The surface this antibody Fv covered was a patch of short helical stretches and the loops beside them, including an exposed, proline-rich loop, on a bacterial 4-vinyl reductase (4VR) domain-containing protein.

Target sequence: MAQFQAYSQQVMVNGQTVLSVINGMGAFKETAGKILQRHGLPTPQPTAWYPQQAWLNAFREIAETIGARTLTQIGASIPRSAKFPPGINNVEKALESIDVAYHLNHRGGEIGHYSFVKSGPTQAAMTCRNPYPCEFDRGLIEAVANQFKCAGSVVRVQHDSTKPCRAKQGDSCTYVISW

Starting Fv: VH: QVQLVQSGAEVKKPGSSVKVSCKASGGSINNFVISWVRQAPGQGLEWMGWIVPINGVTNYAQKFQGRVIITADESSNTAYMELNSLKSEDTAVYYCAKSPPLDPGKIVWFVGLDLDIWGQGTMVTVSS VL: DIVLTQTPLSLPVSLGDQASISCRSSQSVVDSGGDSYFHWYLQKPGQSPKLLIYKVSNRFSGVPDRFSGSGSGTDFTLKISRVEAEDLGVYFCSQLPSINSLTFGAGTKLELK

Predicted starting complex, target first:
């Protein structure tokens, strides 16, 4: 199963990523903190590096505790913990930047990728090939797009059920995005 | 204090390749972002690309995409820049330079490029 | 892509003069927090460039306080309150306009009259 399984045991994630996810949990933050402690991550430090598999094991338990809708909200909180680079001024550029950010916050081996393919002036697909849960990535994509949309436009992100799904024994998920 | 020491000058023929090294001392290369910048004789500075050595992520200027390969080796604490299919216009001094990480407390979304420590430069001359 | 236009390209001075170098960006670019990644470098003859000012106005470690940077939007300025002999050389501005690029100005040569 691709979800919650690091591509190799050498892969590390930075503490800022763990903290940003946990800080987006609202009422569940204390519960998530206890779960992190059980998985050897009691006080993540922003600039330190931790085994991704330990983080993914904790994230799996958190996800089982709080449910799929909360995963979407946690994913949506990630852009709020980010400082986006100069020159990102529209949805397309913002979505393309996710893969770079993903790689900057991991190390130690293959980690997959976010593959963006534009299909129209305000339409695209994102294929997420990584060990993180489907609804987290949907929330992330939606929140990034909303941050850079034109006023009055509506962002829609739909999980493409005609393509492989990480929750259904696939190694990727595909999301159709309009804005 | 961190220092970056580059390999020596090279004379190359058109069509060949060059690989310039940049060895760090006073700190691990994994703590930095390494950029490569060149300066043709009498000209200004031209950014070529960067690498994040700790995770191997690279980014290249469009002009050099397909001709430049930037790598890093943790065991030797050294970054490399390889430029292929050399032309006379590639005659320049090639610098490596480092930049610090971005602000703590935020997810890292991009590499800041305030180039705070520079190597001494490597003259590459491309002539027949 | 952006273009950085430095003025003047050559700035003759006497020691002790004030000096001012301008750099204009073809468009205003900032990160999501409003910061401009605009920097100044000095390259002395036969040497590598050295960082003077980062993110518009912050002096790098060891840079004398006679150097100051300012600006916003598209207009940026480096000032030297009293030029000393060690300040002579070529000054470059730079800006990070996007993830995939770093742009330098053409340079301003600060030289004795």

Nothing was measured in a lab: the structures were predicted, and each effect was judged from the computed interface. H: and L: mark the binder's heavy and light chains, unprefixed residues belong to the target, and numbering runs sequentially along each chain.

At the start, CDR-H3 reached from Ser20 to Ala101, CDR-H2 lay near His103 and Arg107, and the light chain met the Lys83 to Pro86 loop. Each step was made on, and compared with, the best design so far. Only replacements that improved on it were carried forward.

The first step, H:Ile107 to Ser in CDR-H3, was predicted to be neutral. Isoleucine had packed against Ser20 and Ser81, with a backbone hydrogen bond to Ser81. Serine instead hydrogen-bonded to Ser20 and touched Ala82, which may have offset those losses and the loss of the H:Trp109 hydrogen bond to Ser97.

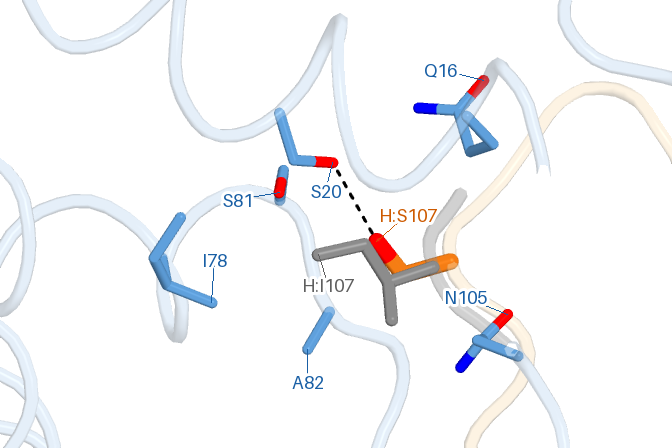
H:Ile107 to Ser near Ser20, Ser81 and Ala82, with the old side chain gray, the new one orange and target residues blue. Each close-up shows one of several predicted models, with close polar atoms joined by dashes; the text follows the consensus of the predictions, so the two can differ.

H:Lys106 to Thr, one position earlier, left computed binding about the same. Lysine only grazed Gln16, Ser81 and Ala82, and threonine still grazed the first two, so there was probably little to lose.

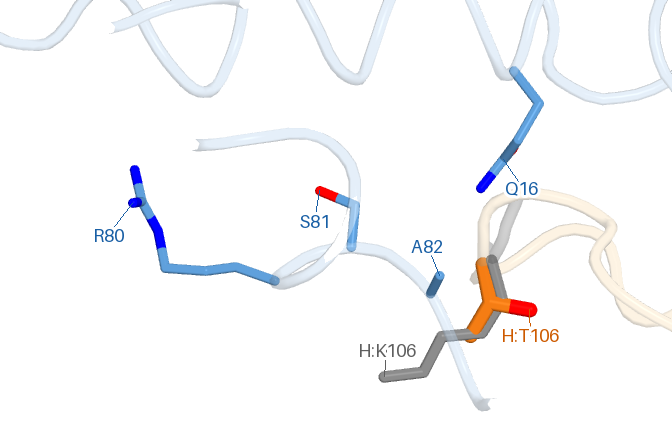
H:Lys106 to Thr near Gln16, Ser81 and Ala82.

Pairing H:Lys106 to Thr with L:Asp31 to Trp in CDR-L1 sent computed binding far down. Threonine now touched Lys83. Tryptophan lay along Phe84, Pro85 and Pro86 but could not replace the aspartate's salt bridge to Lys83, and H:Trp109 and H:Phe110 lost some packing on that loop. Since the threonine had been harmless alone, the tryptophan was the likelier cause.

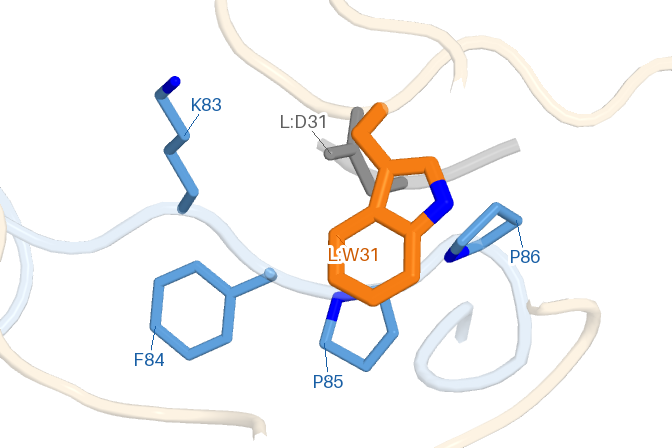
L:Asp31 to Trp beside Lys83, Phe84, Pro85 and Pro86.

H:Val108 to Gln in CDR-H3, together with L:Asp31 to Tyr, ranked lower. Glutamine kept the valine's packing on Leu104 and its backbone hydrogen bond to Asn105. Tyrosine, like tryptophan, covered the loop without a salt bridge, and L:Ser32 lost its backbone-to-backbone bond with Phe84. That again suggested position 31, though neither replacement was tested alone.

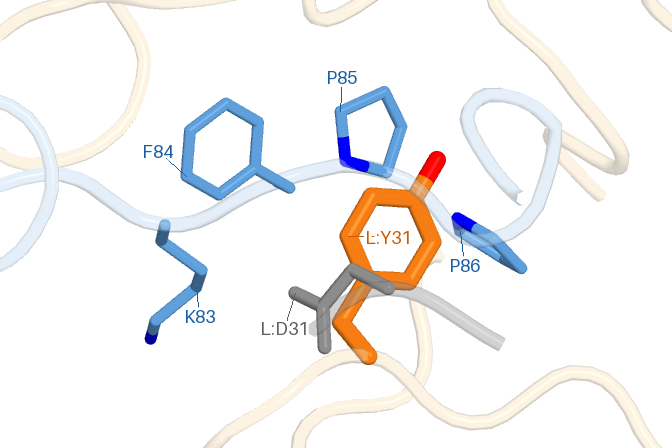
L:Asp31 to Tyr beside the loop from Lys83 to Pro86.

H:Trp109 to His in CDR-H3 and L:Ser32 to Glu in CDR-L1 were predicted to be strongly deleterious together. The tryptophan had filled a hydrophobic pocket lined by Ala82, Phe84, Pro85, Ile98, Ala101 and Val144 while hydrogen-bonding to Ser97, and the serine had bonded to the Phe84 backbone. The variant could not be placed reliably on the target, so there were no new contacts to read and either replacement might have been responsible.

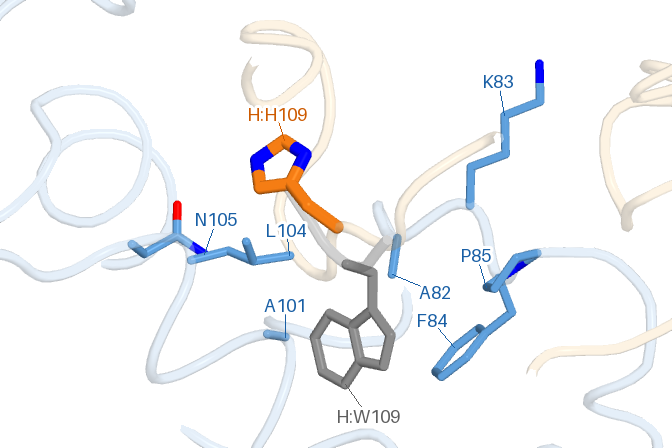
H:Trp109 to His near Ala82, Phe84, Pro85 and Ala101.

Computed binding went down with H:Trp109 to Val plus H:Phe110 to Ile. Valine reached only Pro85 and Ala101. Isoleucine touched only Pro85, whereas phenylalanine had spanned Lys83 to Pro86. These smaller, branched side chains apparently could not cover as much surface as the rings.

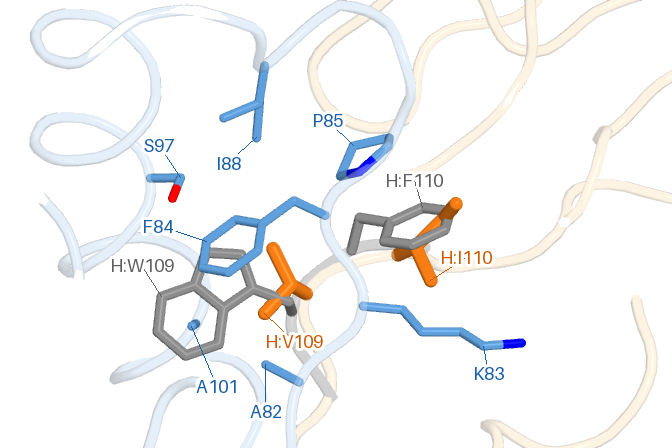
H:Trp109 to Val and H:Phe110 to Ile near Phe84, Pro85, Ser97 and Ala101.

H:Trp109 to Ile, made alone, also ranked lower. Isoleucine kept Ala82, Phe84, Pro85 and Ala101 but missed Ile98 and Val144 and had no donor for Ser97. This suggested that the pocket rewarded the indole's size, and perhaps its NH, beyond simple hydrophobicity.

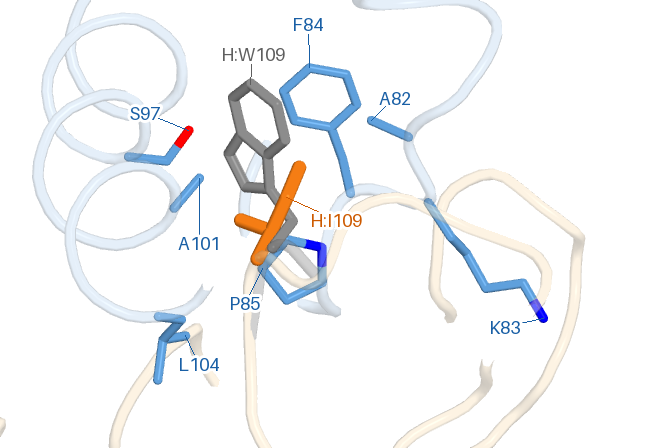
H:Trp109 to Ile near Ala82, Phe84, Ser97 and Ala101.

With H:Val52 to Tyr in CDR-H2 and H:Pro104 to Asp in CDR-H3, computed binding went up sharply, and both were carried forward. Tyrosine packed on the target's Leu104, which valine had hardly reached. H:Val57 joined it there, and H:Lys106 settled against Ser81. Proline had brushed Thr47, while aspartate brushed Lys83 without forming a salt bridge. Better burial of Leu104 was a plausible explanation, but the two replacements were not separated.

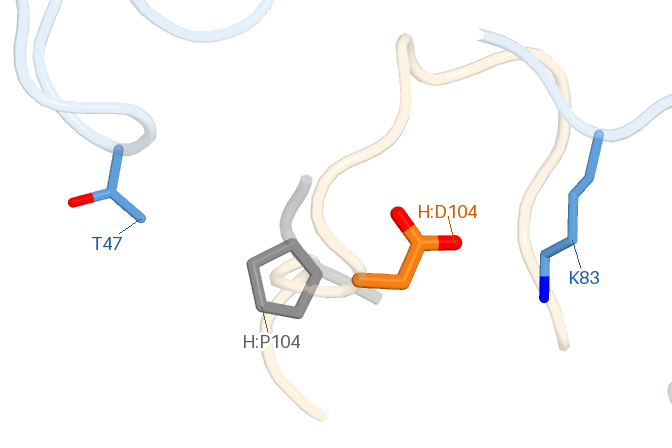
H:Pro104 to Asp with Thr47 and Lys83.

H:Ile54 to Val in CDR-H2, combined with H:Val108 to Ile, was predicted to be beneficial and gave a new best design so far. Both positions kept their partners: Trp49 and Arg107 for the first, Leu104 and Asn105 for the second. H:Trp50 now also packed on Leu104, hinting at a snugger fit around it, though neither replacement could be credited individually.

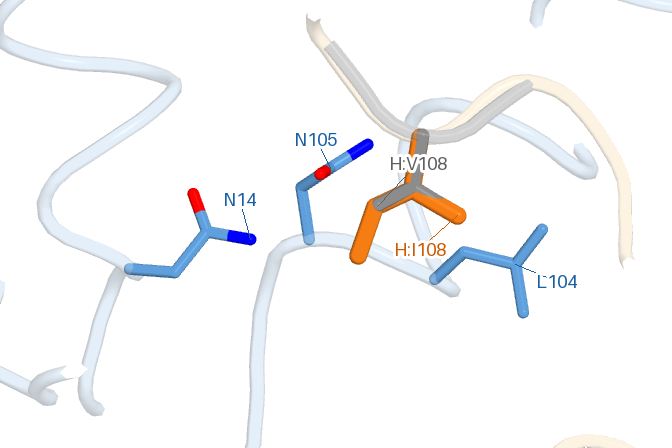
H:Val108 to Ile near Asn14, Leu104 and Asn105.

L:Tyr37 to His in CDR-L1 ranked higher and was kept. Both rings packed on Pro86, as flat side chains often do on proline, so the contacts did not explain the gain.

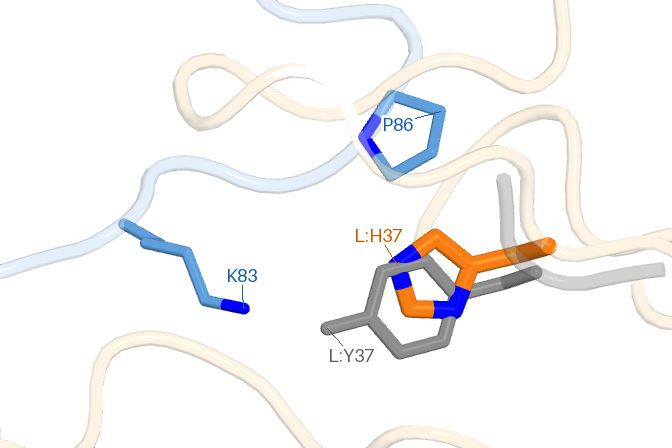
L:Tyr37 to His near Lys83 and Pro86.

H:Asp104 to Thr with L:Lys55 to Arg in CDR-L2 made no real difference to computed binding. The aspartate had only skimmed Gln16 and Lys83, and the lysine had sat near the like charge of Lys83. Neither new residue held a steady contact. The aspartate therefore seemed dispensable, unless opposing effects cancelled.

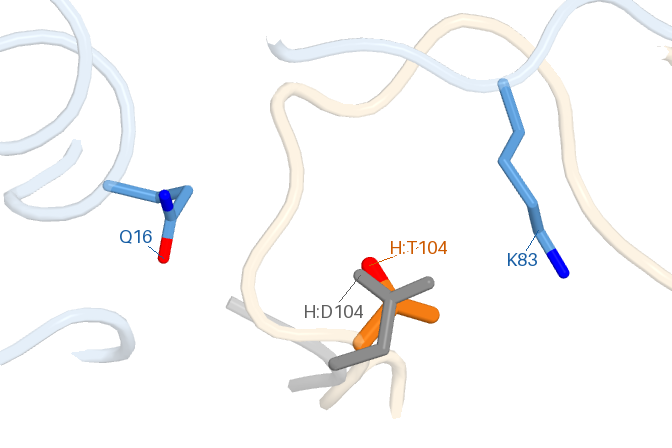
H:Asp104 to Thr with Gln16 and Lys83.

H:Ile107 to Asn ranked far lower. In this design the isoleucine nestled among Thr17, Ser20, Ile78 and Ser81 and bonded to the Ser81 backbone. Asparagine lost all of this and merely grazed Lys83 in an altered pose, while H:Trp50 came off Leu104 and H:Phe110 off Pro86. Polarity alone was an unlikely reason, since serine had been tolerated in the starting design. Asparagine may have fitted the site poorly, and unlike serine it found no compensating hydrogen bond.

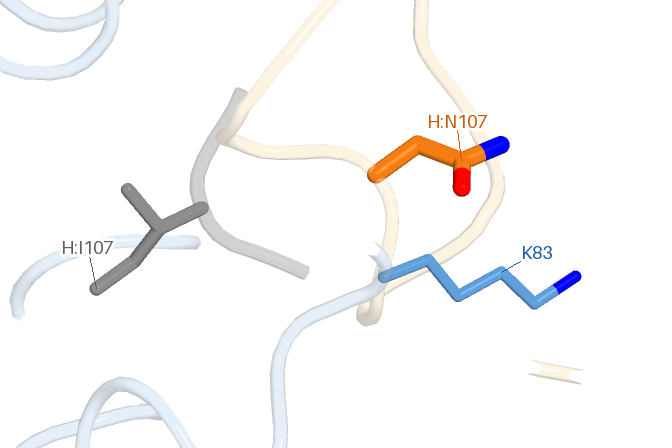
H:Ile107 to Asn with Lys83, the old binder laid onto the new pose.

L:Ser98 to Gly in CDR-L3 was predicted to be neutral. Serine had only brushed Pro86, and glycine brushed Pro86 and Gly87. L:Leu96 gained packing on Pro86 as H:Phe110 lost it, and L:Pro97 gave up a backbone bond to Gly87, with no evident net cost.

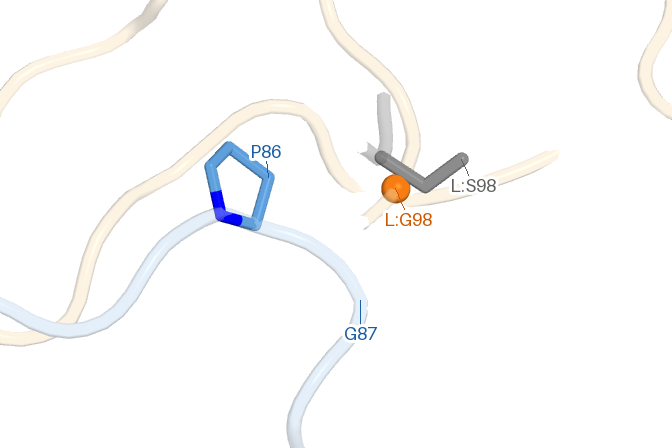
L:Ser98 to Gly beside Pro86 and Gly87.

L:Asp31 to Ala brought computed binding down. Alanine still packed on Pro85 and Pro86, but the salt bridge to Lys83 was gone. Because this single replacement added no bulk, it was the clearest sign that the charge mattered, consistent with the tryptophan and tyrosine variants.

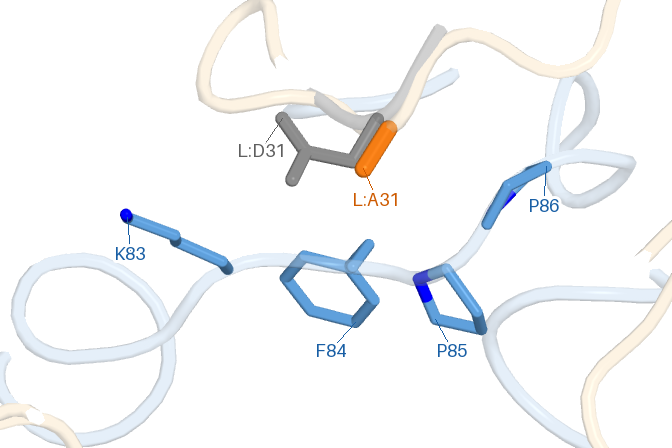
L:Asp31 to Ala beside Lys83, Pro85 and Pro86.

H:Leu102 to Gly in CDR-H3 with L:Leu96 to Val in CDR-L3 ranked about level. The leucines had made only glancing contact with Thr47 and Pro86, respectively. Glycine lost its contact, and valine kept its own. H:Asp103 gained a salt bridge to Lys83 while H:Lys106 left Ser81, so an extra charge pair did not guarantee a predicted gain.

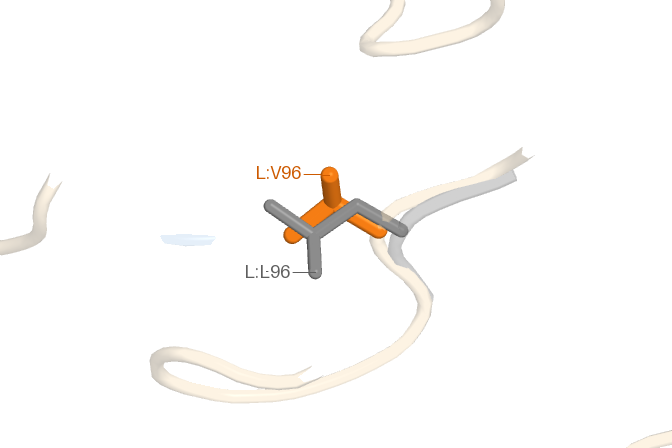
L:Leu96 to Val, with no target residue close enough to be drawn.

Computed binding held steady with H:Ile108 to Leu. Leucine preserved the packing on Leu104 and the hydrogen bond to Asn105. That bond came from the binder's backbone, which probably explained why it survived every side chain tried here.

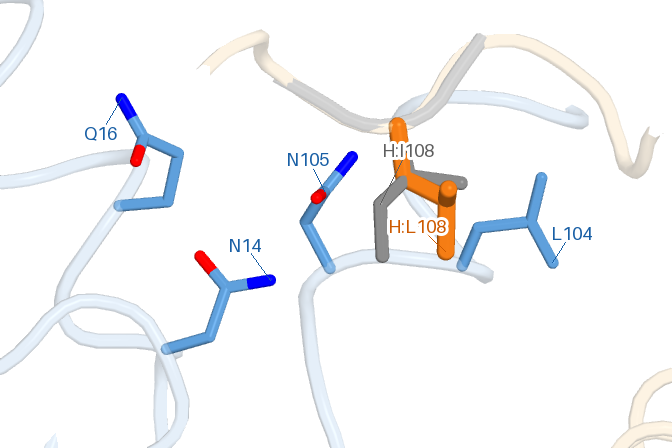
H:Ile108 to Leu near Leu104 and Asn105.

H:Tyr52 to Trp was predicted to be neutral. The larger ring still packed on Leu104, but H:Trp50 lost its contact there and H:Asn55 lost its hydrogen bonds to the His103 and His106 backbones. The added bulk may have gained about as much as it displaced.

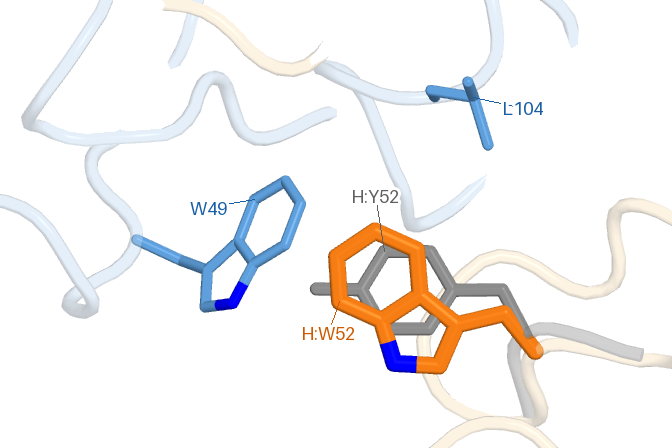
H:Tyr52 to Trp near Trp49 and Leu104.

The best design overall carried H:Val52 to Tyr, H:Ile54 to Val, H:Pro104 to Asp, H:Val108 to Ile and L:Tyr37 to His. It ranked far higher than the start, and its interface was predicted with confidence.

Final Fv: VH: QVQLVQSGAEVKKPGSSVKVSCKASGGSINNFVISWVRQAPGQGLEWMGWIYPVNGVTNYAQKFQGRVIITADESSNTAYMELNSLKSEDTAVYYCAKSPPLDDGKIIWFVGLDLDIWGQGTMVTVSS VL: DIVLTQTPLSLPVSLGDQASISCRSSQSVVDSGGDSHFHWYLQKPGQSPKLLIYKVSNRFSGVPDRFSGSGSGTDFTLKISRVEAEDLGVYFCSQLPSINSLTFGAGTKLELK

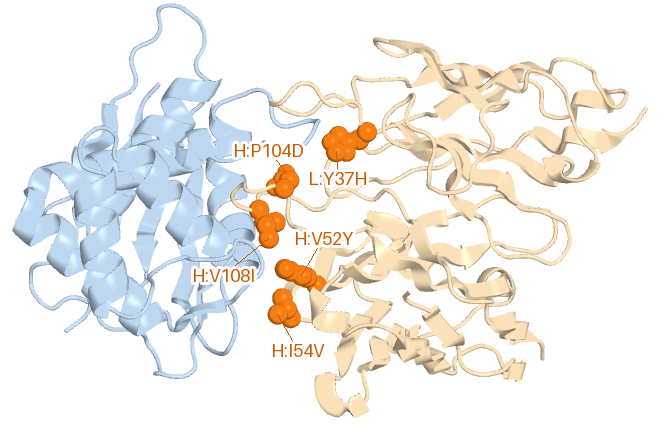
The whole final complex, with the target pale blue, the binder pale orange and the side chains that differ from the start as orange spheres.

For this target, the predictions favored tryptophan at H:109, filling the pocket by Phe84, Ile98 and Ala101 and bonding to Ser97, and aspartate at L:31, paired with Lys83. They supported isoleucine at H:107 beside Ser20 and Ile78, and histidine over tyrosine at L:37 against Pro86. Less directly, they favored covering Leu104 with an aromatic at H:52 and an aliphatic side chain at H:108, and keeping H:Phe110 and L:Ser32 on the proline-rich loop. The peripheral positions H:102, H:104, H:106, L:96 and L:98 appeared more forgiving. The choices to avoid, by these predictions, were a smaller side chain at H:109, an uncharged one at L:31 and asparagine at H:107.